Binding a DUF4375 domain-containing protein from Chloroflexota

The surface that the binder covers on this target, a DUF4375 domain-containing protein from Chloroflexota, spans several helices and a neighbouring patch of strands and loops. It mixes acidic, basic and aromatic side chains. Every structure and outcome here is a computed prediction, and none comes from an experiment.

The target, possibly one domain of the full protein: MITLPNGKPIDLDMLETAMEDSDLANRYFLNLVSGEVVFFSDYLGLSDEDERLLEEIDGSNDYVAIERIPSREAYQWMVDFVDEMVAPADEHAAEKLSIALNGKGAFRRFKDTLYGVDEQWLQAWYQWREKQLKTVVDEWLKSVL

The starting 87-residue minibinder: MEELVRRFSSEPLKSRAFGALVFIRPRAEGYLAIIITNVGVFKFDDEELRAALRDAETVDEFFRALERLVRRQEEENGDSLLFRRRR

Modelled complex:
């Protein structure tokens, strides 16, 4: 459990979701007093309360916009996983995964290739990904708390 | 559940369905669903998801099961909200 300096818990599930959401219709802010994640979606619509809160957030030191993880960073997580985890254990699997990373659609091909090589590598990938995400969260929180 | 989640191209699964934003996030030990509607944010852990999705065999069945799960939680939260609204 990660907490604000005031001891209140941060909503990590929503924070992580916000960092992974590339949809520009959605905006997320961390409330630095409550630890809650506030969200707004053009797709779901904005209530009068949403619009008032957005005005409050504008210029407020109690909120910070949550930064999205760039696609290039998420791609690098896949590259590093193959080089650091797979290649030492299974050179053949690493070659297939490296081929999957070439060109557009790399995220989908990478996942499909993990299923095709060995499902246990898919579980290892989820563990790796979670570790990378925790690092991003910890570093971002240090920068804004 | 893993087979249905794999059918989507993104990681995590991100979809607009039944008037909601649906995120199915893989974790080291199972999945977490975050479902955002115009009335709130709903979180379902791996055990809840697997129970709700046990019989879903198609993408349509998958999203209908998620919608039912959200509707049940809305009814339960409504009861909680009624107690809070008495403040």
């Amino acid at each position: 459990m990660i907490t604000l300096p005031n001891g209140k818990p941060i909503d990590l599930d929503m924070l992580e979701t916000a960092m992974e959401d590339s949809d520009l219709a959605n905006r997320y802010f961390l409330n630095l007093v409550s630890g809650e994640v506030v969200f707004f979606s053009d797709y779901l619509g904005l209530s009068d309360e949403d619009e008032r809160l957005l005005e409050e957030i504008d210029g407020s030191n109690d909120y910070v916009a949550i930064e999205r993880i760039p696609s290039r960073e998420a791609y690098q997580w896949m590259v590093d996983f193959v080089d650091e985890m797979v290649a030492p254990a299974d050179e053949h699997a690493a070659e297939k995964l490296s081929i999957a990373l070439n060109g557009k659609g790399a995220f989908r091909r990478f996942k499909d290739t993990l299923y095709g090589v060995d499902e246990q590598w898919l579980q290892a990938w989820y563990q790796w990904r979670e570790k990378q995400l925790k690092t991003v969260v910890d570093e971002w929180l240090k920068s804004v708390l | 559940m893993e087979e249905l989640v794999r059918r989507f191209s993104s990681e995590p699964l991100k979809s607009r369905a039944f008037g909601a934003l649906v995120f199915i996030r893989p974790r080291a030990e199972g999945y977490l669903a975050i479902i955002i509607t115009n009335v709130g944010v709903f979180k379902f852990d791996d055990e809840e998801l697997r129970a709700a999705l046990r019989d879903a065999e198609t993408v349509d069945e998958f999203f209908r099961a998620l919608e039912r799960l959200v509707r049940r939680q809305e009814e339960e939260n409504g009861d909680s909200l009624l107690f809070r609204r008495r403040r």

Each mutant is made from, and compared with, the baseline, the best design so far. Mutations are always in the binder.

Problem: How do Glu11Gln, Leu21Phe and Arg25Tyr change the starting design?

Solution: The mutant comes out far behind in the prediction. Loop residue 11 loses its salt bridge to the target's Lys111, and strand residue 25 loses its bridges to the target's Glu16 and Glu20. Phe21 adds contact with the target's Phe39, but removing the charged partners probably costs more.

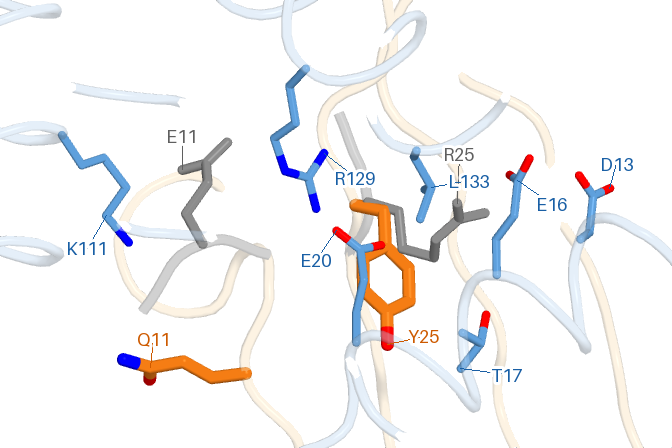
Arg25Tyr and Glu11Gln near the target's Glu16, Glu20 and Lys111, with old side chains gray, new ones orange and target residues blue. Dashes in these pictures mark polar contacts in a single prediction; the text goes by what most predictions agree on, which may be fewer bonds.

Problem: What happens with Ile34Tyr and Thr37Glu, both in the third strand?

Solution: The calculation strongly disfavors them. Tyr34 reaches the target's Asp13 and Met14, which isoleucine only grazed, while Glu37 makes little contact. The binder's Val41 loses the target's Met14 and its Lys43 loses the bridge to Asp11, so the ring may displace its neighbours.

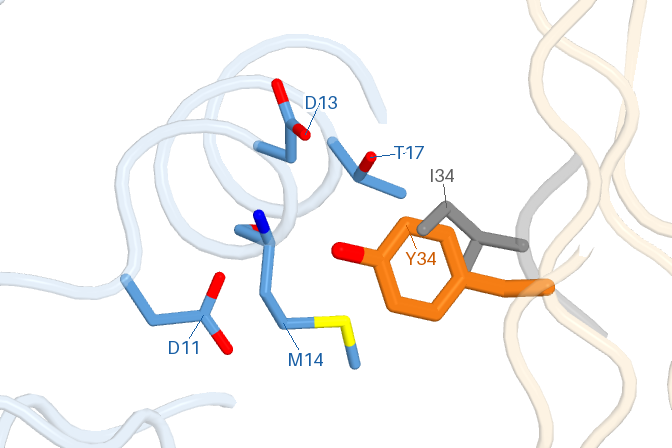
Ile34Tyr with the target's Asp11, Asp13, Met14 and Thr17.

Problem: How does a mutant with Glu2Asn, Pro12Glu and Leu21His fare?

Solution: It falls far behind in the prediction. Position 2 has no lasting contact either way, and His21 trades the target's Leu44 for Phe39. Glu12 loses proline's contact with the target's Glu20, plausibly because like charges repel.

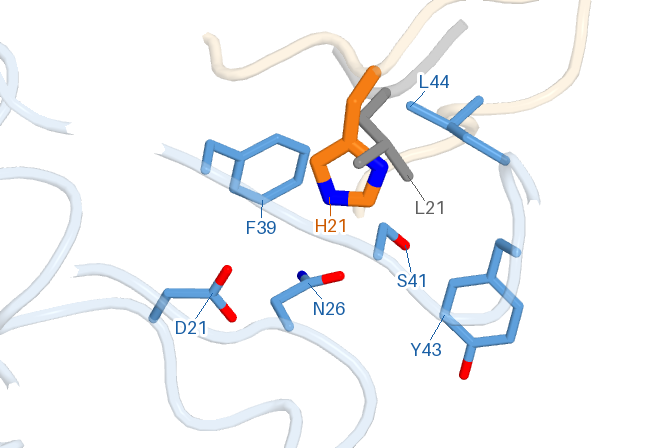
Leu21His with the target's Phe39, Ser41, Tyr43 and Leu44.

Problem: What follows from Ser10Glu, Phe23Asn and Asn38Met?

Solution: This mutant is heavily disfavored by the calculation, and its pose shifts. Glu10 keeps a backbone hydrogen bond to the target's Lys111, and Met38 meets the target's Leu44. Phe23 lay against the target's Thr17 and Asp21, whereas the smaller, polar asparagine only brushes Thr17, a likely part of the loss.

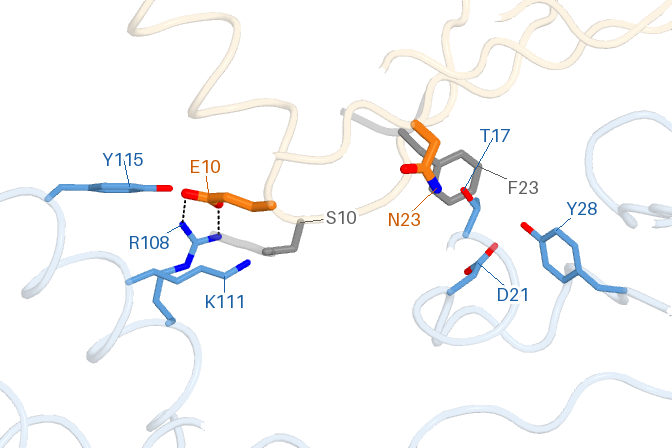
Ser10Glu and Phe23Asn with the target's Thr17, Asp21 and Lys111.

Problem: What do Pro12Met, Leu21His and Val41Ile do together?

Solution: They come out ahead in the prediction, and all three enter the baseline. Residue 12 moves from the target's Glu20 to Asp21. His21 sits against the target's Phe39 and Leu44 and hydrogen-bonds to Ser41, which leucine's side chain cannot do. Ile41 keeps the target's Met14, and the binder's Arg6 gains a bridge to the target's Glu119. Since Leu21His also appears in a losing mutant, its companions seem to matter.

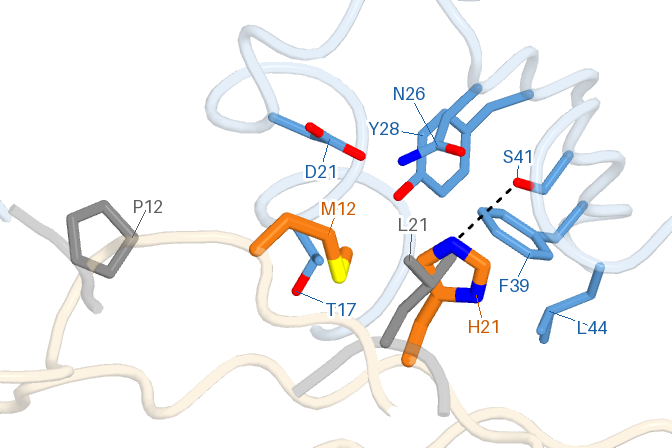
Leu21His and Pro12Met with the target's Asp21, Phe39, Ser41 and Leu44.

Problem: Where do Glu11Asp, Phe23Tyr and Pro26Ser leave the design?

Solution: Far behind in the prediction. Tyr23 gains hydrogen bonds to the target's Asp21, Asn26 and Tyr28, and Ser26 stays against the target's Tyr126. Asp11, however, loses glutamate's bridge to the target's Arg108, perhaps for lack of reach, and the binder's Arg6 lets go of the target's Glu119 and Leu122.

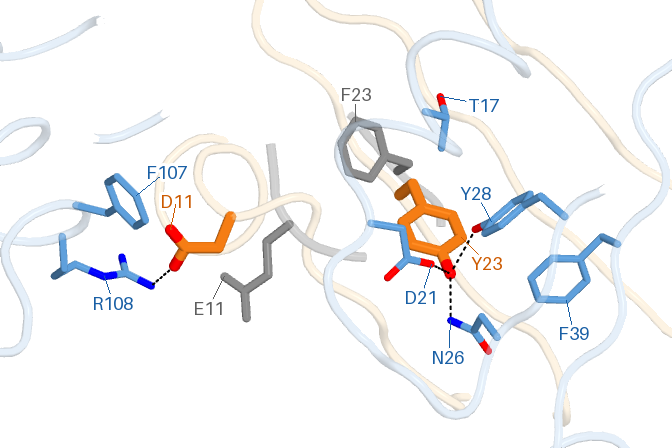
Phe23Tyr and Glu11Asp with the target's Asp21, Asn26, Tyr28 and Arg108.

Problem: What is the effect of Ser9Trp and Arg27Tyr?

Solution: The calculation disfavors them by a wide margin and cannot place the binder reliably. In the baseline, loop residue Ser9 makes a backbone hydrogen bond to the target's Lys111, and Arg27 skims the target's Tyr126 and Glu130. The rings may be too bulky, but no dependable contacts remain to check this.

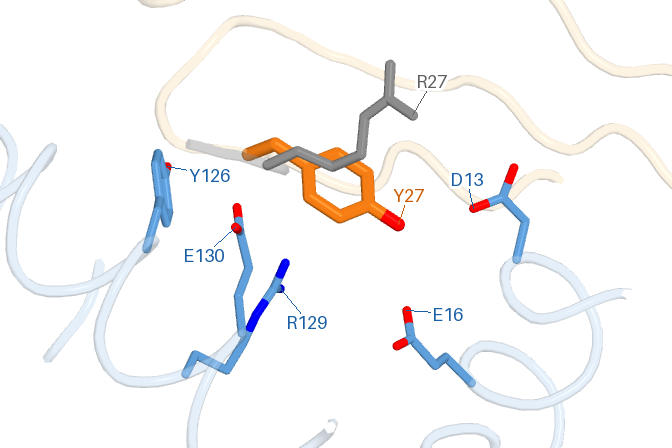
Arg27Tyr with the target's Tyr126, Arg129 and Glu130.

Problem: How do the strand mutations Lys14Phe and His21Leu compare with the baseline?

Solution: They come out about level in the prediction and are not kept. Phe14 gives up a bridge to the target's Asp23 but stays against Tyr43. Leu21 exchanges the hydrogen bond to the target's Ser41 for contact with Tyr43. Nonpolar contact seems able to substitute for polar bonds here.

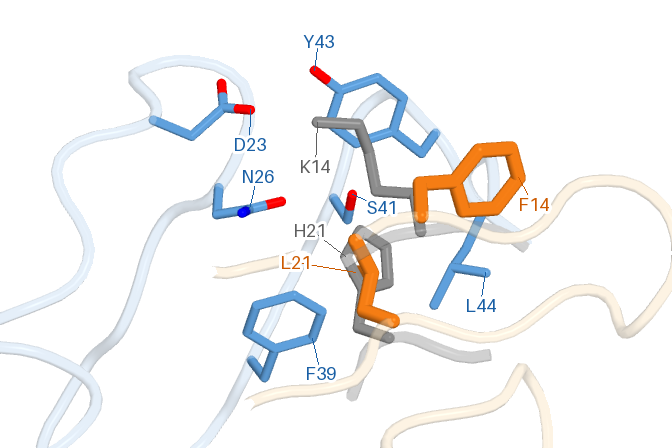
His21Leu and Lys14Phe with the target's Asp23, Ser41 and Tyr43.

Problem: What comes of Arg7Tyr, Glu11Met and Ile41Val?

Solution: The mutant is disfavored by the calculation. Tyr7, in the first helix, keeps the backbone bond to the target's Lys111 and leans on Arg108, while Val41 still touches the target's Met14. Uncharged Met11 loses the bridge to Arg108, again suggesting that this basic patch suits glutamate.

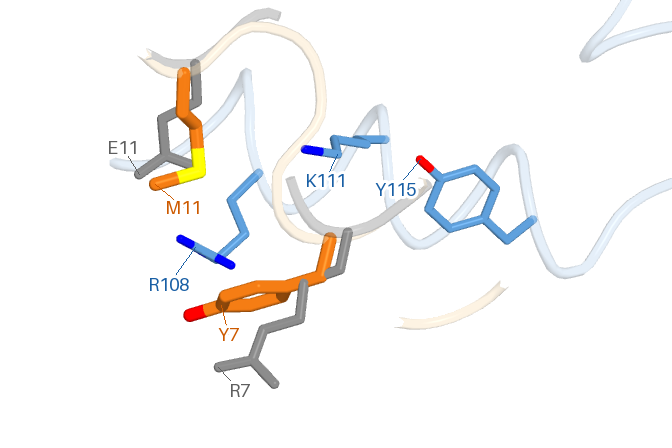
Arg7Tyr and Glu11Met with the target's Arg108, Lys111 and Tyr115.

Problem: How does the calculation treat Ser10Asp with Arg27Val?

Solution: It strongly disfavors the pair. Ser10 rested on the target's Phe107; aspartate instead bridges to Arg129 but lies close to the like-charged Glu20, which may offset that gain. Val27, like the arginine, makes only slight contact. The binder's Arg6 also loses the target's Glu119 and Leu122.

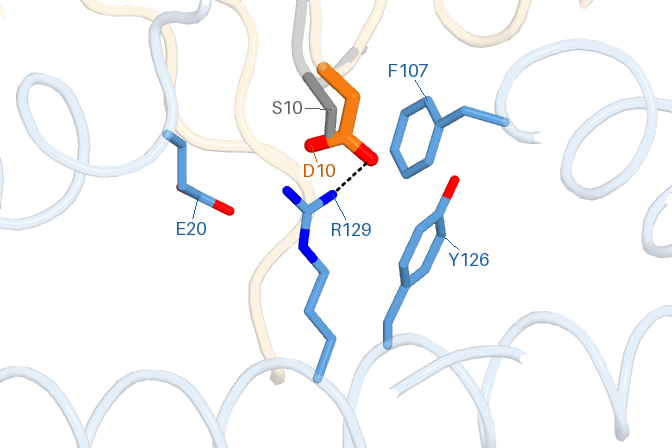
Ser10Asp with the target's Glu20, Phe107 and Arg129.

Problem: What do Lys14Tyr and Arg25Lys bring to the strands?

Solution: The pair is favored by the calculation and joins the baseline. Tyr14 drops the bridge to the target's Asp23 and keeps contact with Tyr43, which the binder's His21 now touches too. Lys25 retains the bridge to the target's Glu16 but not Glu20. Closer contact around the target's Tyr43 may outweigh the lost bridges, though neither mutation is tested alone.

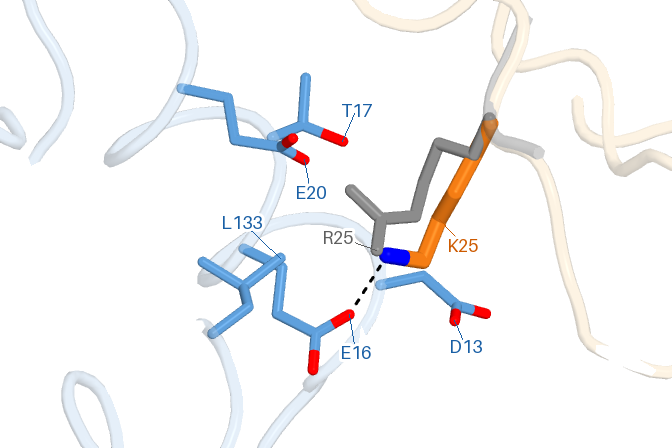
Arg25Lys with the target's Glu16, Thr17 and Glu20.

Problem: What happens with Arg6Gln, Leu13Lys and Arg87Thr?

Solution: The calculation has no clear preference, so the baseline stays. Gln6 loses the target's Glu119 and Leu122 but keeps Tyr115 and hydrogen-bonds to the backbone of Lys111. Position 13 has little contact before or after, and Thr87 drops a bridge to the target's Asp50. Neither bridge appears essential.

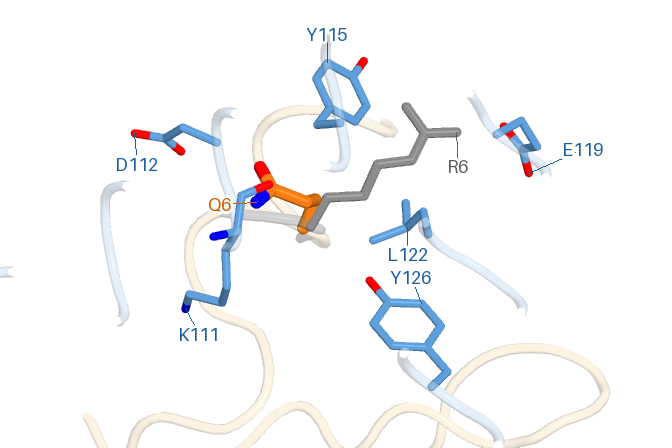
Arg6Gln with the target's Lys111, Tyr115, Glu119 and Leu122.

Problem: How do Asn38Lys and Glu48Gln fare?

Solution: The mutant roughly ties in the prediction and is set aside. Loop residue Lys38 rests against the target's Leu44, which asparagine only brushed, to no evident benefit. Position 48, in the second helix, has no lasting target contact in either form.

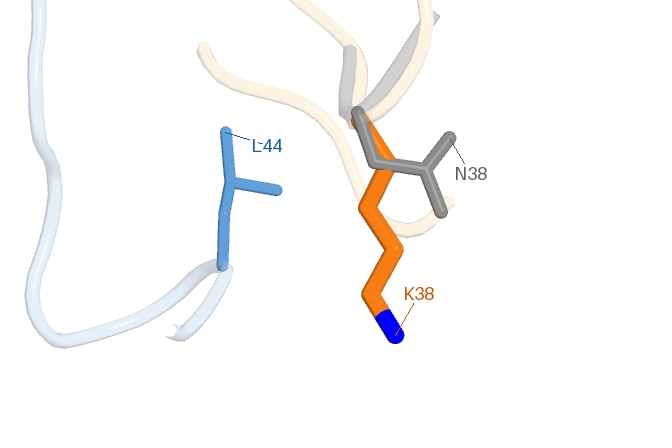
Asn38Lys with the target's Leu44.

Problem: What results from Met12Pro, His21Leu and Tyr31Arg?

Solution: The mutant lands far behind in the prediction, with no trustworthy pose. In the baseline, Met12 touches the target's Asp21, His21 bonds to the target's Ser41, and Tyr31 both lies against and hydrogen-bonds to the target's Tyr126. Proline and leucine are present in the starting design, so suspicion falls on losing Tyr31, without proof.

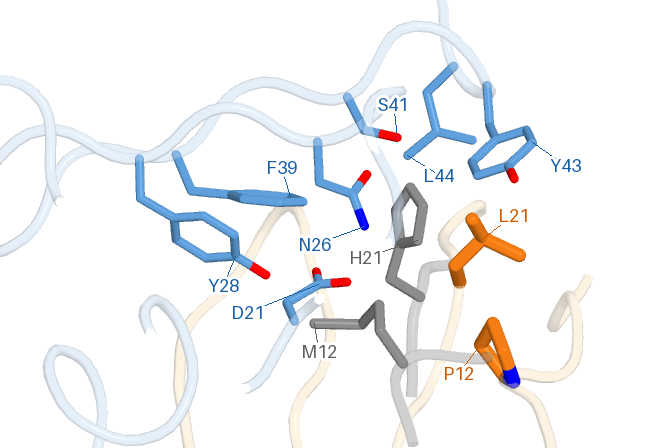
His21Leu and Met12Pro with the target's Asp21, Phe39, Ser41 and Tyr43.

Problem: What do Arg7Lys, Glu11Pro and Arg87Lys do?

Solution: They are sharply disfavored by the calculation. Lys7 loses arginine's bonds to the target's Lys111 and Asp112, Pro11 loses the bridges to Arg108 and Lys111, and Lys87 loses the target's Asp50. Although lysine preserves the charge, the binder's first helix and loop surrender much of their modelled hold.

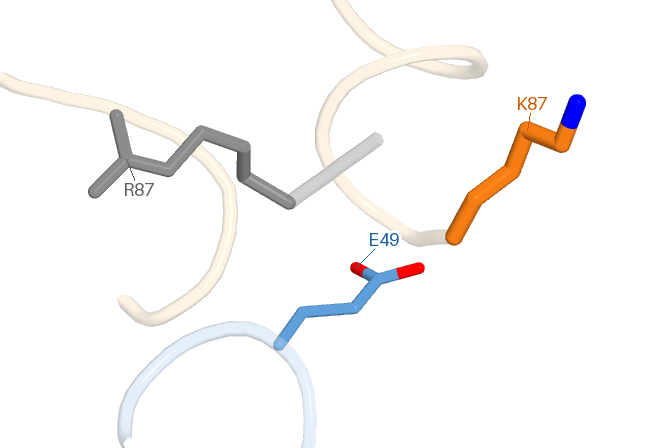
Arg87Lys with the target's Glu49, the old binder laid onto the new pose.

Problem: How does Phe23Tyr fare when paired with Ile34Val?

Solution: The pair comes out behind in the prediction. Tyr23 keeps contact with the target's Thr17 and Glu20 and adds a hydrogen bond to Glu20. The shorter Val34 no longer fits against the target's Asp13 and Met14, and the binder's Glu11 loses its bridge to the target's Lys111. These losses may outweigh the new bond.

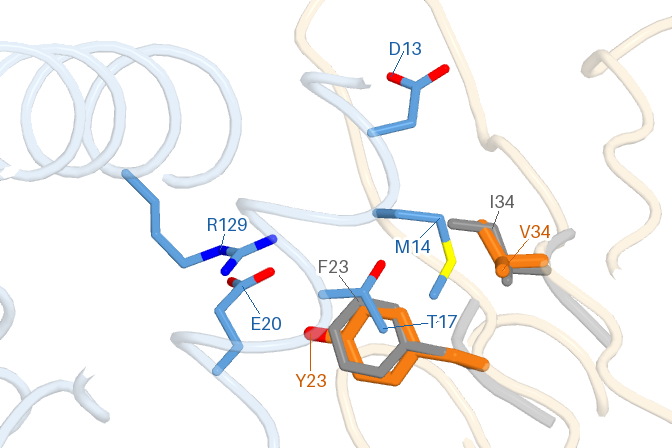
Phe23Tyr and Ile34Val with the target's Met14, Thr17 and Glu20.

Problem: What is the effect of Ile34Phe, Ile36Trp and Ile41Gly?

Solution: The calculation disfavors this mutant. Phe34 extends to the target's Thr17, and Trp36 adds the target's Met14 to its contact with Phe39. Gly41, with no side chain, loses Met14. The rings may not make up for that, and glycine tends to destabilize strands.

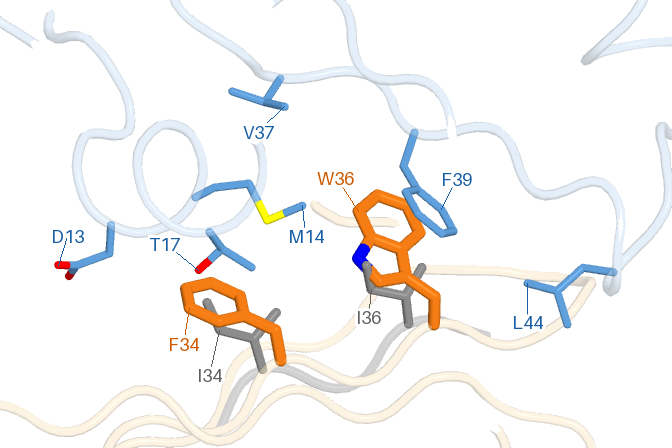
Ile34Phe and Ile36Trp with the target's Met14, Thr17 and Phe39.

Problem: Where does a mutant with Ile36Tyr and Lys43Tyr stand?

Solution: It comes out behind in the prediction. Tyr36 reaches the target's Met14 as the binder's Ile34 and Ile41 lose it. At binder position 43, a hydrogen bond to the target's Asp11 and contact with Met14 replace the bridges to Asp11 and Asp13. Crowding and the lost charge are both plausible causes.

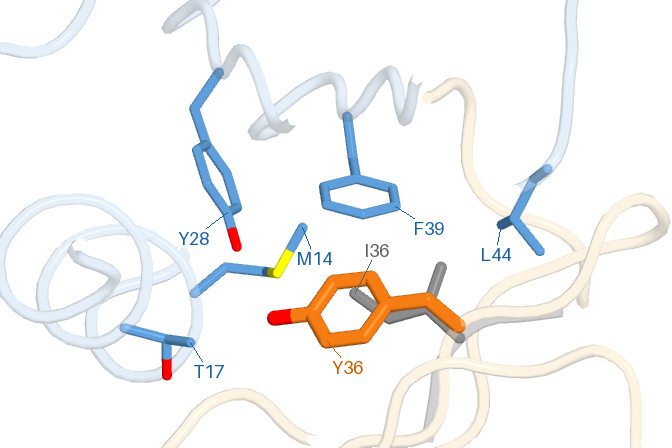
Ile36Tyr with the target's Met14, Phe39 and Leu44.

Problem: What changes with Arg6His and Val59Gln?

Solution: The prediction is about even, and the baseline stays. His6 loses the bridge to the target's Glu119 but keeps Tyr115 and Leu122 and adds hydrogen bonds to Tyr126 and the backbone of Lys111, apparently a fair exchange. Position 59, in the third helix, has no lasting target contact.

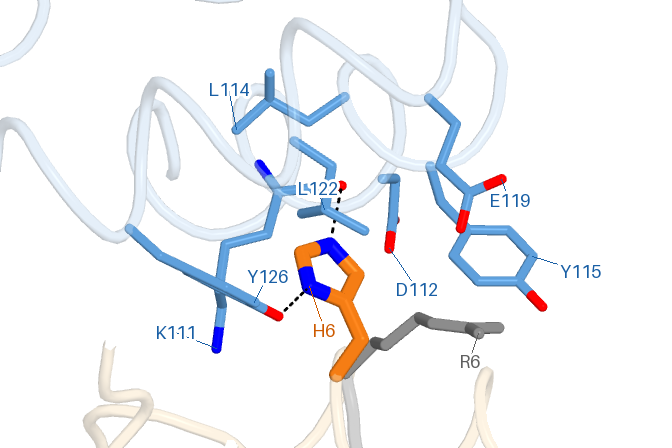
Arg6His with the target's Lys111, Tyr115, Glu119 and Tyr126.

The best design overall carries Pro12Met, Lys14Tyr, Leu21His, Arg25Lys and Val41Ile. It comes out ahead of the start in the prediction, with a confidently modelled interface.

Its sequence: MEELVRRFSSEMLYSRAFGAHVFIKPRAEGYLAIIITNVGIFKFDDEELRAALRDAETVDEFFRALERLVRRQEEENGDSLLFRRRR

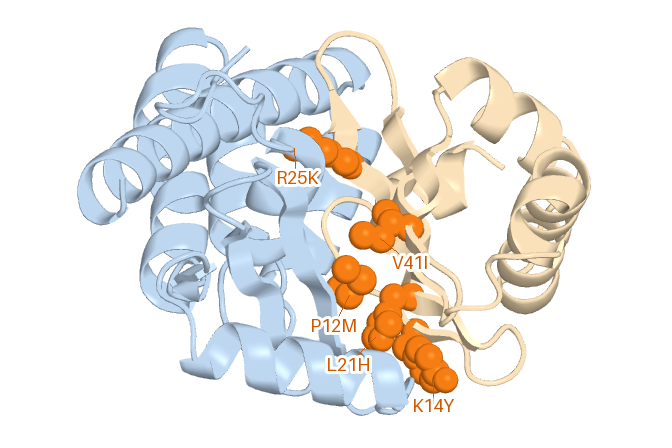
The final complex, with the target pale blue, the binder pale orange and side chains that differ from the start as orange spheres.

What does this target want from a binder? The predictions favor matched charges: glutamate at binder position 11 for the target's Arg108 and Lys111, arginine at 7 for Asp112, and lysine at 25 for Glu16 and at 43 for Asp11 and Asp13. Every mutant that replaces Glu11 comes out behind.

Between these charges, the predictions favor isoleucines at binder positions 34, 36 and 41 over the target's Met14 and Phe39, phenylalanine at 23 against Thr17, and tyrosine at 31 against Tyr126. Tyrosine at 14 and histidine at 21 suit the patch around the target's Tyr43, and methionine at 12 suits the spot beside Asp21. Binder position 6 tolerates arginine, glutamine or histidine against the target's Tyr115.

The predictions argue against acids at binder positions 10 and 12, near the target's Glu20, against rings at 34 and 36, and against smaller side chains at 23, 34 and 41. Because the mutations come in groups, each of these preferences is an inference.